Student: The target is ribonucleotide reductase from an unclassified Boseongicola, possibly just one domain of it. The site covers the end of a helix and the strands and loops that follow, and the binder is a nanobody.

Target sequence: MERQLNTGARRRLPERRLSETRRLVWAGQTIHVTVGHGPDSLEPREIFYAGGYRSGSDMEALVSDLCVALSVMLQHEGVTAAALRKSMGDTFDVRTGEPMPASILGLLLEELTRPPD

Starting nanobody: QVQLVESGGGLVQAGGSLRLSCAASGSIFGINAVGWYRQAPGKQREVVATSANVDITNYADSVKGRFTISRDNDKNTVDLQMNNLKPEDTADYYCRALIRDLEGSYVDYWGQGTQVTVSS

Backbone model:
């Protein structure tokens, strides 16, 4: 059985677009991601992994694929980082006591809900 | 309106054990994150144990191997089992929870605290 991905609602970004690289920390590991925005808003529509884990590691592959999946989802009408973040798990940071995402996926989405500088 | 009520504090000798319990009351949608915090006299409040909405737990280095956090979502309770207690564990202990409302926003709740005193 083969399924065709429904791409009819996806709004791909133009080649010229506003983007910036951001630094994140997860479980003591610094990573970098690049966030791209739509042409007529500051709403994030893509995110790419830009380094941090050892080359060839399982975490590099996982986070890279998570970013691709998030980009595809965010380029659909009606899907926002804020809406996706609301479904993600939470915890408290055991070092600082502050609320934080329970997973790296939650961290990526939380970063996407932050306004650009 | 949700209230978090701690119980189980008291006086215990060094090397002993104590179990704290935090009961949530009122209308809640669901508990997303819970934690136990403590504040010793003259010190800043610190987190000692955390539990995410999935059963992932973390502990401050000072209590690892001695304290265990557990939660019962059916009873809306969060317990902290404290073993091999030391005088340095003397503090007020607080329960904290992040609870999502029906609109998906977090509401941050703190309990009133329960006193733990560990004598040498």
């Amino acid at each position: 059985m083969e399924r065709q991905l429904n791409t009819g609602a996806r709004r791909r970004l133009p080649e010229r677009r506003l983007s910036e690289t951001r630094r994140l920390v997860w479980a003591g590991q610094t990573i970098h991601v690049t966030v791209g925005h739509g042409p007529d808003s500051l709403e994030p529509r893509e995110i790419f992994y830009a380094g941090g884990y050892r080359s060839g590691s399982d975490m590099e592959a996982l986070v890279s694929d998570l970013c691709v999946a998030l980009s595809v989802m965010l380029q659909h009408e009606g899907v926002t980082a804020a809406a996706l973040r609301k479904s993600m798990g939470d915890t408290f940071d055991v070092r600082t006591g502050e609320p934080m995402p329970a997973s790296i996926l939650g961290l990526l989405l939380e970063e996407l809900t932050r306004p650009p500088d | 309106q949700v209230q978090l009520v701690e119980s189980g504090g008291g006086l215990v000798q060094a090397g002993g054990s104590l179990r704290l319990s935090c009961a949530a009351s009122g209308s809640i949608f669901g508990i997303n994150a819970v934690g136990w915090y403590r504040q010793a006299p003259g010190k800043q409040r610190e987190v000692v144990a955390t539990s995410a909405n999935v059963d992932i737990t973390n502990y401050a280095d000072s209590v690892k191997g001695r304290f265990t956090i557990s939660r019962d979502n059916d009873k809306n309770t969060v317990d902290l089992q404290m073993n091999n207690l030391k005088p340095e564990d003397t503090a007020d202990y607080y329960c904290r929870a992040l609870i999502r409302d029906l609109e998906g926003s977090y509401v941050d709740y703190w309990g009133q605290g329960t006193q733990v005193t560990v004598s040498s």

How should I read the results?

Tutor: All the structures and binding outcomes here come from computation, not measurement. Each design is compared with the parent, meaning the best design so far. Residues are numbered sequentially along each chain, not by an antibody scheme.

Student: In the binder's CDR1, Asn32 only grazes target Asp90. Is N32D affinity-enhancing, affinity-reducing or neutral?

Tutor: Affinity-reducing, by prediction. Asp32 hydrogen-bonds to the backbone of Asp90, and binder Leu98 reaches target Thr91, but binder Ala33 loses contact with Asp90. Placing one carboxylate near another probably costs more than the new bond returns.

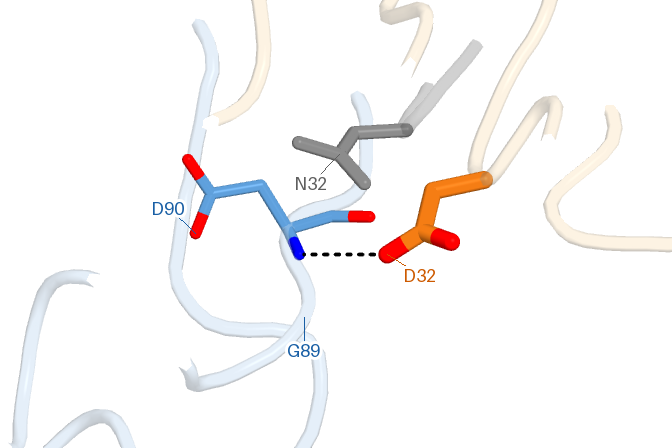
N32D near target Gly89 and Asp90, with the old side chain gray, the new one orange and target residues blue. In every panel, a dashed line is a polar contact in that particular model; the text goes by what most predictions agree on, which may be fewer bonds.

Student: Thr50 in CDR2 rests against target Phe92 and Val94. What does T50V do to the strength of the complex?

Tutor: It is predicted to weaken it. Valine keeps those partners. Binder Leu98 and Tyr106 pick up target Thr91 and Gly89 respectively, while binder Ala33 loses target Asp90. These shifts offer no clear explanation, though the threonine hydroxyl may matter.

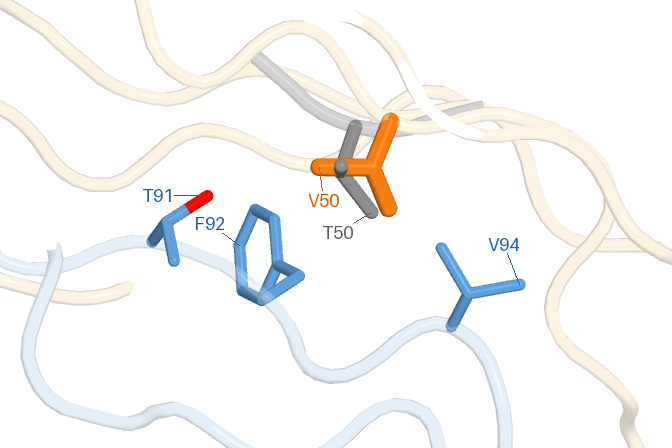
T50V with target Thr91, Phe92 and Val94.

Student: Gly35 in CDR1 just brushes target Phe92. Does G35W retain less affinity than the parent?

Tutor: Yes, far less is predicted, and no reliable binding arrangement emerges. An indole ring probably cannot fit where glycine leaves room for the target.

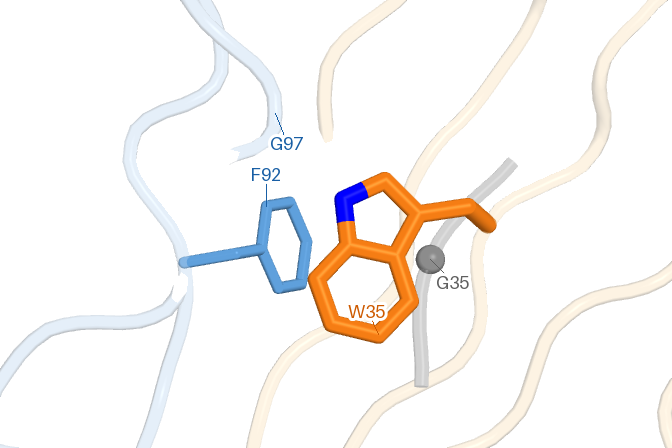
G35W with target Phe92 and Gly97.

Student: Arg96 in CDR3 lies against target Phe92 and hydrogen-bonds to the backbone of target Gly97. How would you classify R96T?

Tutor: As strongly affinity-reducing in the model, with no dependable placement on the target. Threonine is probably too short to reach either partner.

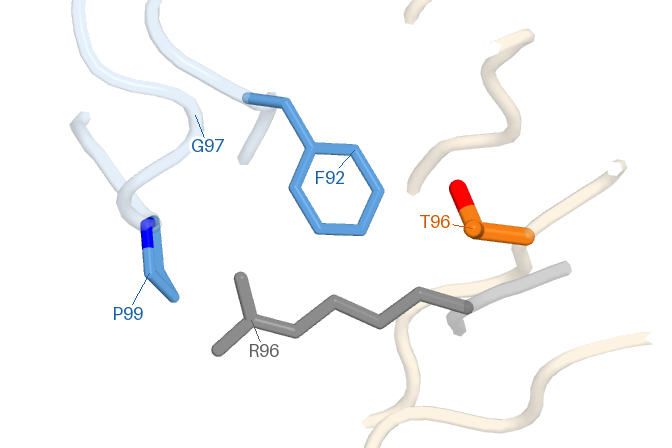
R96T with target Phe92, Gly97 and Pro99.

Student: Glu103 in CDR3 has only glancing contact with target Lys86. What does E103R do to the complex?

Tutor: Nothing notable is predicted, so the parent stays. Arginine also only skims Lys86. A position that tolerates charge reversal probably faces mostly solvent.

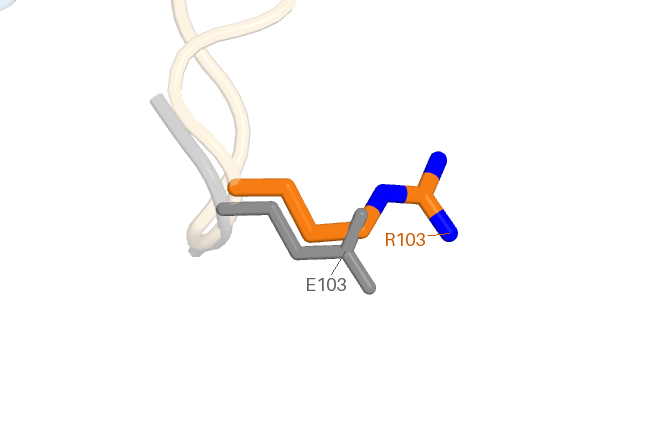
E103R, with no target residue close enough to draw.

Student: Does R96N, replacing the binder arginine that meets target Phe92 and Gly97, retain less affinity than the parent?

Tutor: Yes, much less by prediction, and the binding geometry is uncertain. Asparagine can donate hydrogen bonds, but presumably not across the distance that arginine spans.

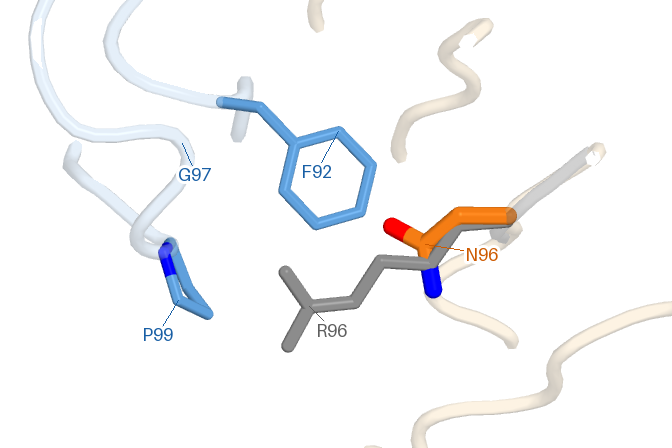
R96N laid onto the parent's pose, with target Phe92, Gly97 and Pro99.

Student: R96E reverses the charge beside those same target residues. Is it enhancing, reducing or neutral?

Tutor: It sharply reduces predicted affinity, leaving no convincing complex. A charged glutamate cannot donate a hydrogen bond to a backbone carbonyl, which may be part of the reason.

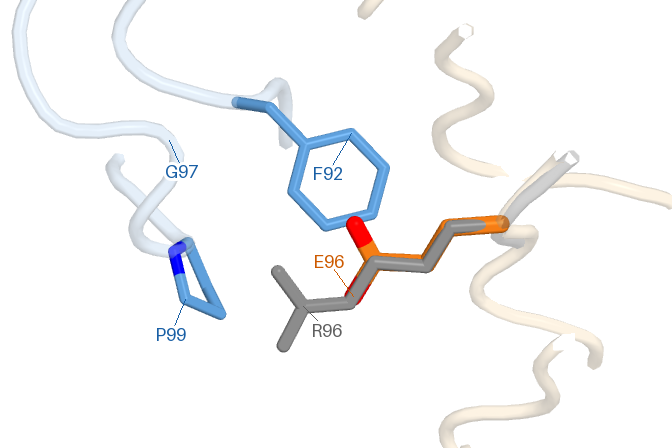
R96E laid onto the parent's pose, with target Phe92, Gly97 and Pro99.

Student: Asn58 in CDR2 touches target Val94. What does N58Y do to binding strength?

Tutor: It greatly weakens the modelled binding, and the nanobody has no trustworthy placement. Although valine is a nonpolar neighbour, an aromatic ring may be too bulky here.

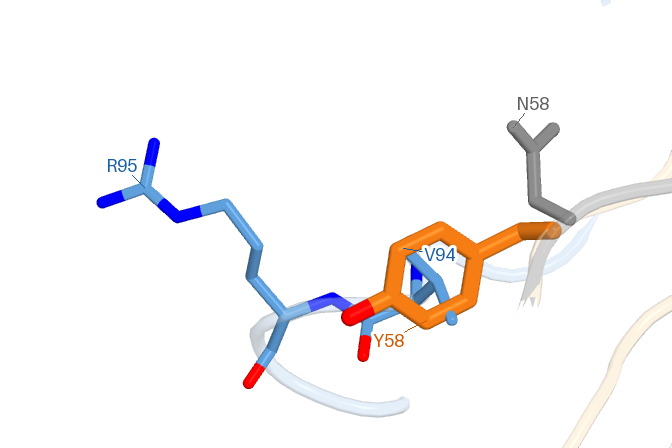
N58Y laid onto the parent's pose, with target Val94 and Arg95.

Student: Back at binder Thr50, against target Phe92 and Val94, does T50K hold less affinity than the parent?

Tutor: Yes, far less is expected, with no well-defined complex. Burying a long, charged side chain against that nonpolar patch is probably costly.

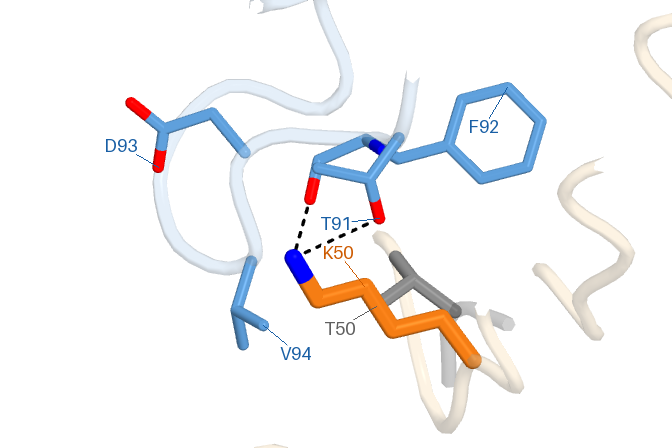
T50K with target Thr91, Phe92, Asp93 and Val94.

Student: R96Y puts a ring where the binder's arginine meets target Phe92 and Gly97. Which class does it fall in?

Tutor: Strongly affinity-reducing, according to the prediction, and no reliable arrangement appears. A rigid ring apparently cannot replace arginine's flexible stem and hydrogen-bonding tip.

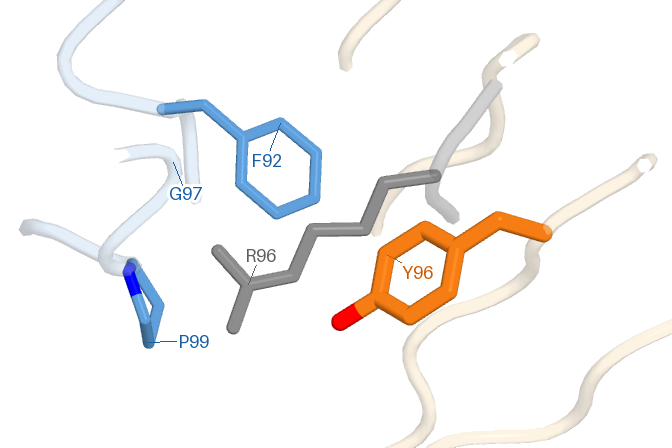
R96Y with target Phe92, Gly97 and Pro99.

Student: Ser105 in CDR3 makes no lasting contact with the target. What does S105D do to the strength of the complex?

Tutor: It strengthens it in the model. Asp105 forms a salt bridge with target Lys86, at the end of the helix. The likely benefit is that a previously idle position now meets a complementary charge. This design becomes the parent.

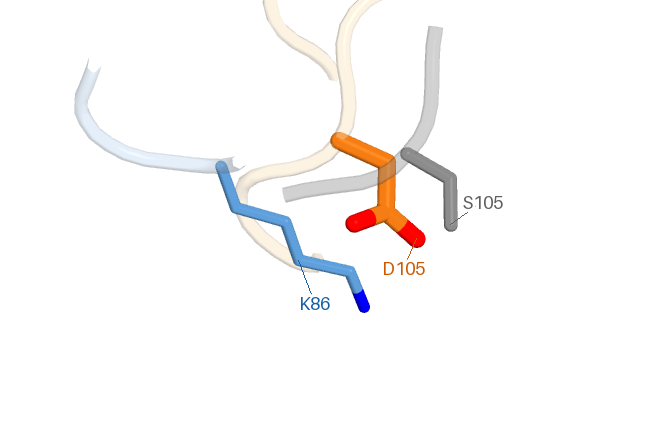
S105D with target Lys86.

Student: In this parent, binder Asn32 sits against target Gly89 and Asp90, hydrogen-bonding to the latter's backbone and side chain. Does N32D retain less affinity here?

Tutor: Yes, it is predicted to retain less. The packing and backbone bond survive, and binder Arg100 gains a hydrogen bond to the backbone of target Lys86. However, the side-chain bond to Asp90 gives way to neighbouring negative charges, which probably repel.

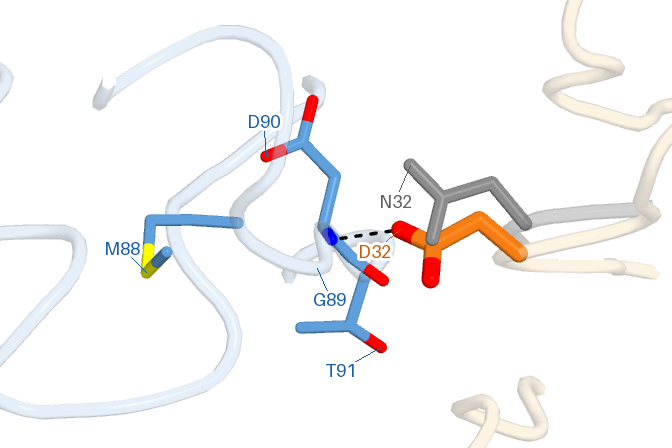
N32D with target Met88, Gly89, Asp90 and Thr91.

Student: Gly104 in CDR3 has no consistent target contact. How would you classify G104W?

Tutor: As greatly reducing the computed affinity, with no credible binding geometry. Contacts do not explain this. Glycine may allow a loop shape that tryptophan cannot adopt.

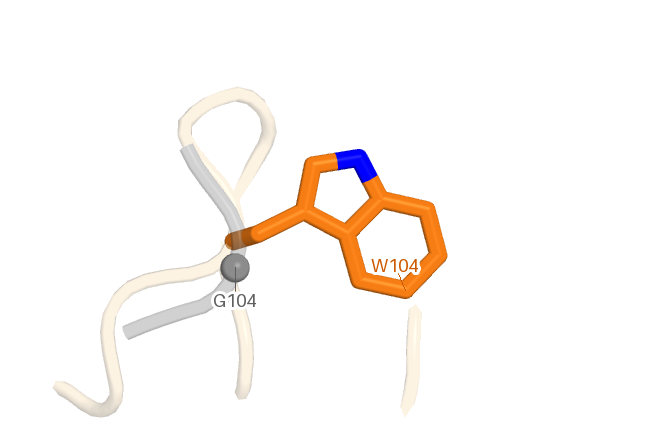
G104W laid onto the parent's pose, with no target residue close enough to draw.

Student: Ala33 in CDR1 nestles against target Asp90, Thr91 and Phe92. What does A33I do to the complex?

Tutor: It is predicted to weaken it severely, leaving the binder's placement unresolved. A methyl group seems to fill the available space, so a branched chain would push the target strand away.

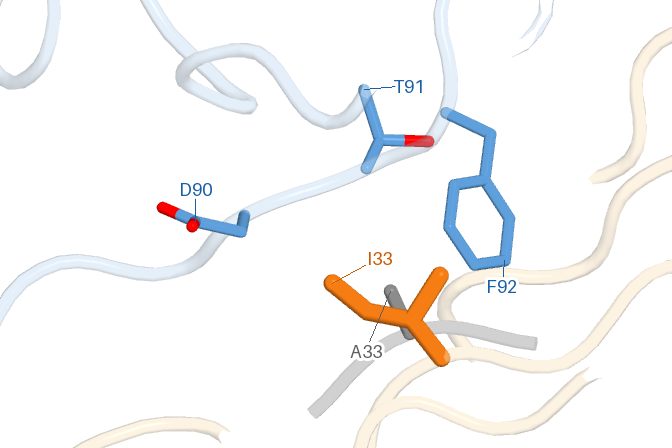
A33I with target Asp90, Thr91 and Phe92.

Student: Phe29 in CDR1 has no steady partner on the target. Does F29T retain less affinity than the parent?

Tutor: No, about the same is predicted, and the mutation is not kept. Threonine finds no partner either, which suggests that this position lies outside the interface.

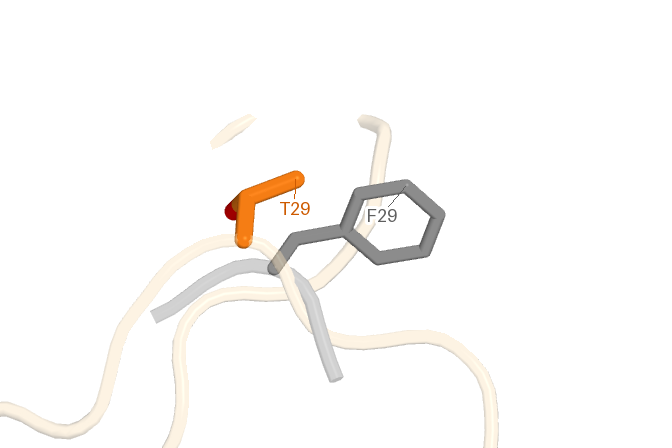
F29T, with no target residue close enough to draw.

Student: Binder Asp105 pairs with target Lys86. Is D105Q enhancing, reducing or neutral?

Tutor: Strongly affinity-reducing in the model. Glutamine makes no lasting target contact, and binder Asn32 loses its hydrogen bonds to target Asp90, although binder Leu98 gains target Pro99. Since serine also fares worse than aspartate, the negative charge probably matters more than polarity alone.

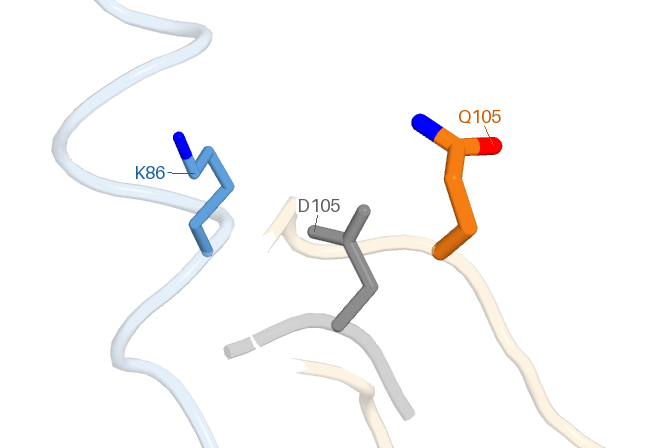
D105Q with target Lys86.

Student: Tyr106 in CDR3 lightly touches target Lys86. What does Y106I do to binding strength?

Tutor: It is predicted to strengthen binding, and this design becomes the parent. Ile106 only grazes target Lys86 and Asp90, but binder Leu98 now meets target Pro99, and binder Arg100 hydrogen-bonds to the Lys86 backbone. The smaller side chain may help CDR3 settle. Each of those gains also appears in a design that fares worse, so neither is a full explanation.

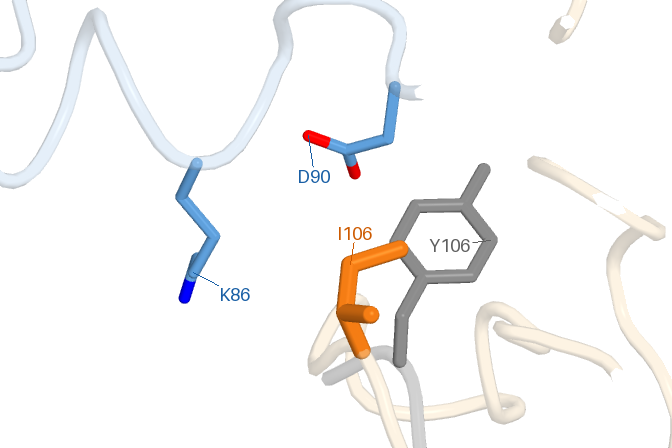
Y106I with target Lys86 and Asp90.

Student: Binder Thr50 still rests on target Phe92 and Val94. Does T50V retain less affinity than this parent?

Tutor: Yes, less by prediction. The contacts are unchanged and do not explain the loss. Valine has nearly threonine's shape, so the hydroxyl again seems useful, perhaps within the nanobody itself.

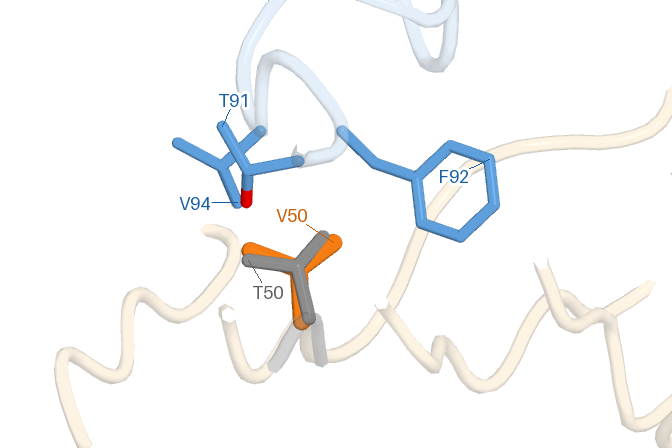
T50V with target Thr91, Phe92 and Val94.

Student: Binder Arg96 now lies against target Phe92 and Pro99 and still bonds to the Gly97 backbone. How would you classify R96M?

Tutor: As strongly reducing predicted affinity, with no dependable complex. Methionine offers a long, flexible chain without the guanidinium group, so packing alone is probably insufficient.

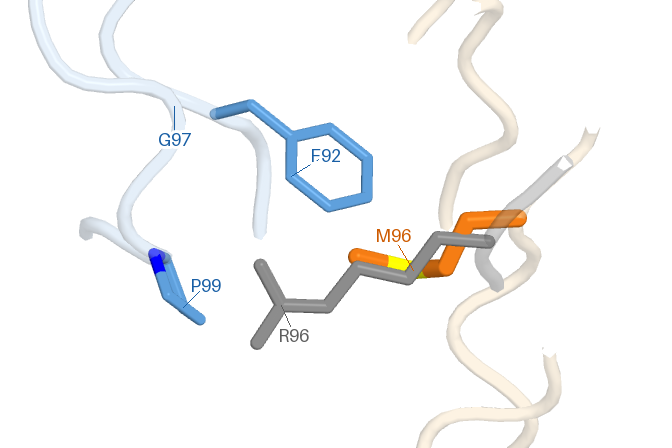
R96M with target Phe92, Gly97 and Pro99.

Student: Which design is best overall?

Tutor: The one carrying S105D and Y106I. It is predicted to bind far better than the starting nanobody, with moderate confidence in its modelled interface.

Its sequence is: QVQLVESGGGLVQAGGSLRLSCAASGSIFGINAVGWYRQAPGKQREVVATSANVDITNYADSVKGRFTISRDNDKNTVDLQMNNLKPEDTADYYCRALIRDLEGDIVDYWGQGTQVTVSS

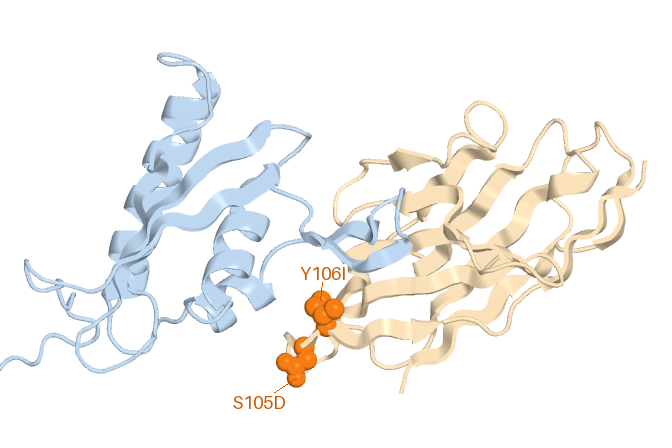
The whole final complex, with the target pale blue, the binder pale orange and the side chains changed by S105D and Y106I as orange spheres.

Student: What does this target want from a binder?

Tutor: The predictions favor a close fit along the target from Gly89 to Pro99. Binder position 96 needs arginine, which lies against target Phe92 and Pro99 while bonding to the Gly97 backbone. No replacement tried comes close. Binder Tyr37, Val47, Ala52, Asn53 and Leu98 also line this surface, though no mutation tests them.

Around that core, the predictions favor small binder residues at 33 and 35, threonine over valine or lysine at 50, and asparagine over tyrosine at 58. Toward the helix, they favor a neutral hydrogen-bond donor at 32 facing target Asp90, aspartate at 105 facing target Lys86, and isoleucine over tyrosine at 106. Binder positions 29 and 103 tolerate the mutations tried.

The changes they disfavor in the binder are added bulk at 33, 35, 58 or 104, a negative charge at 32, and the loss of Thr50, Arg96 or Asp105.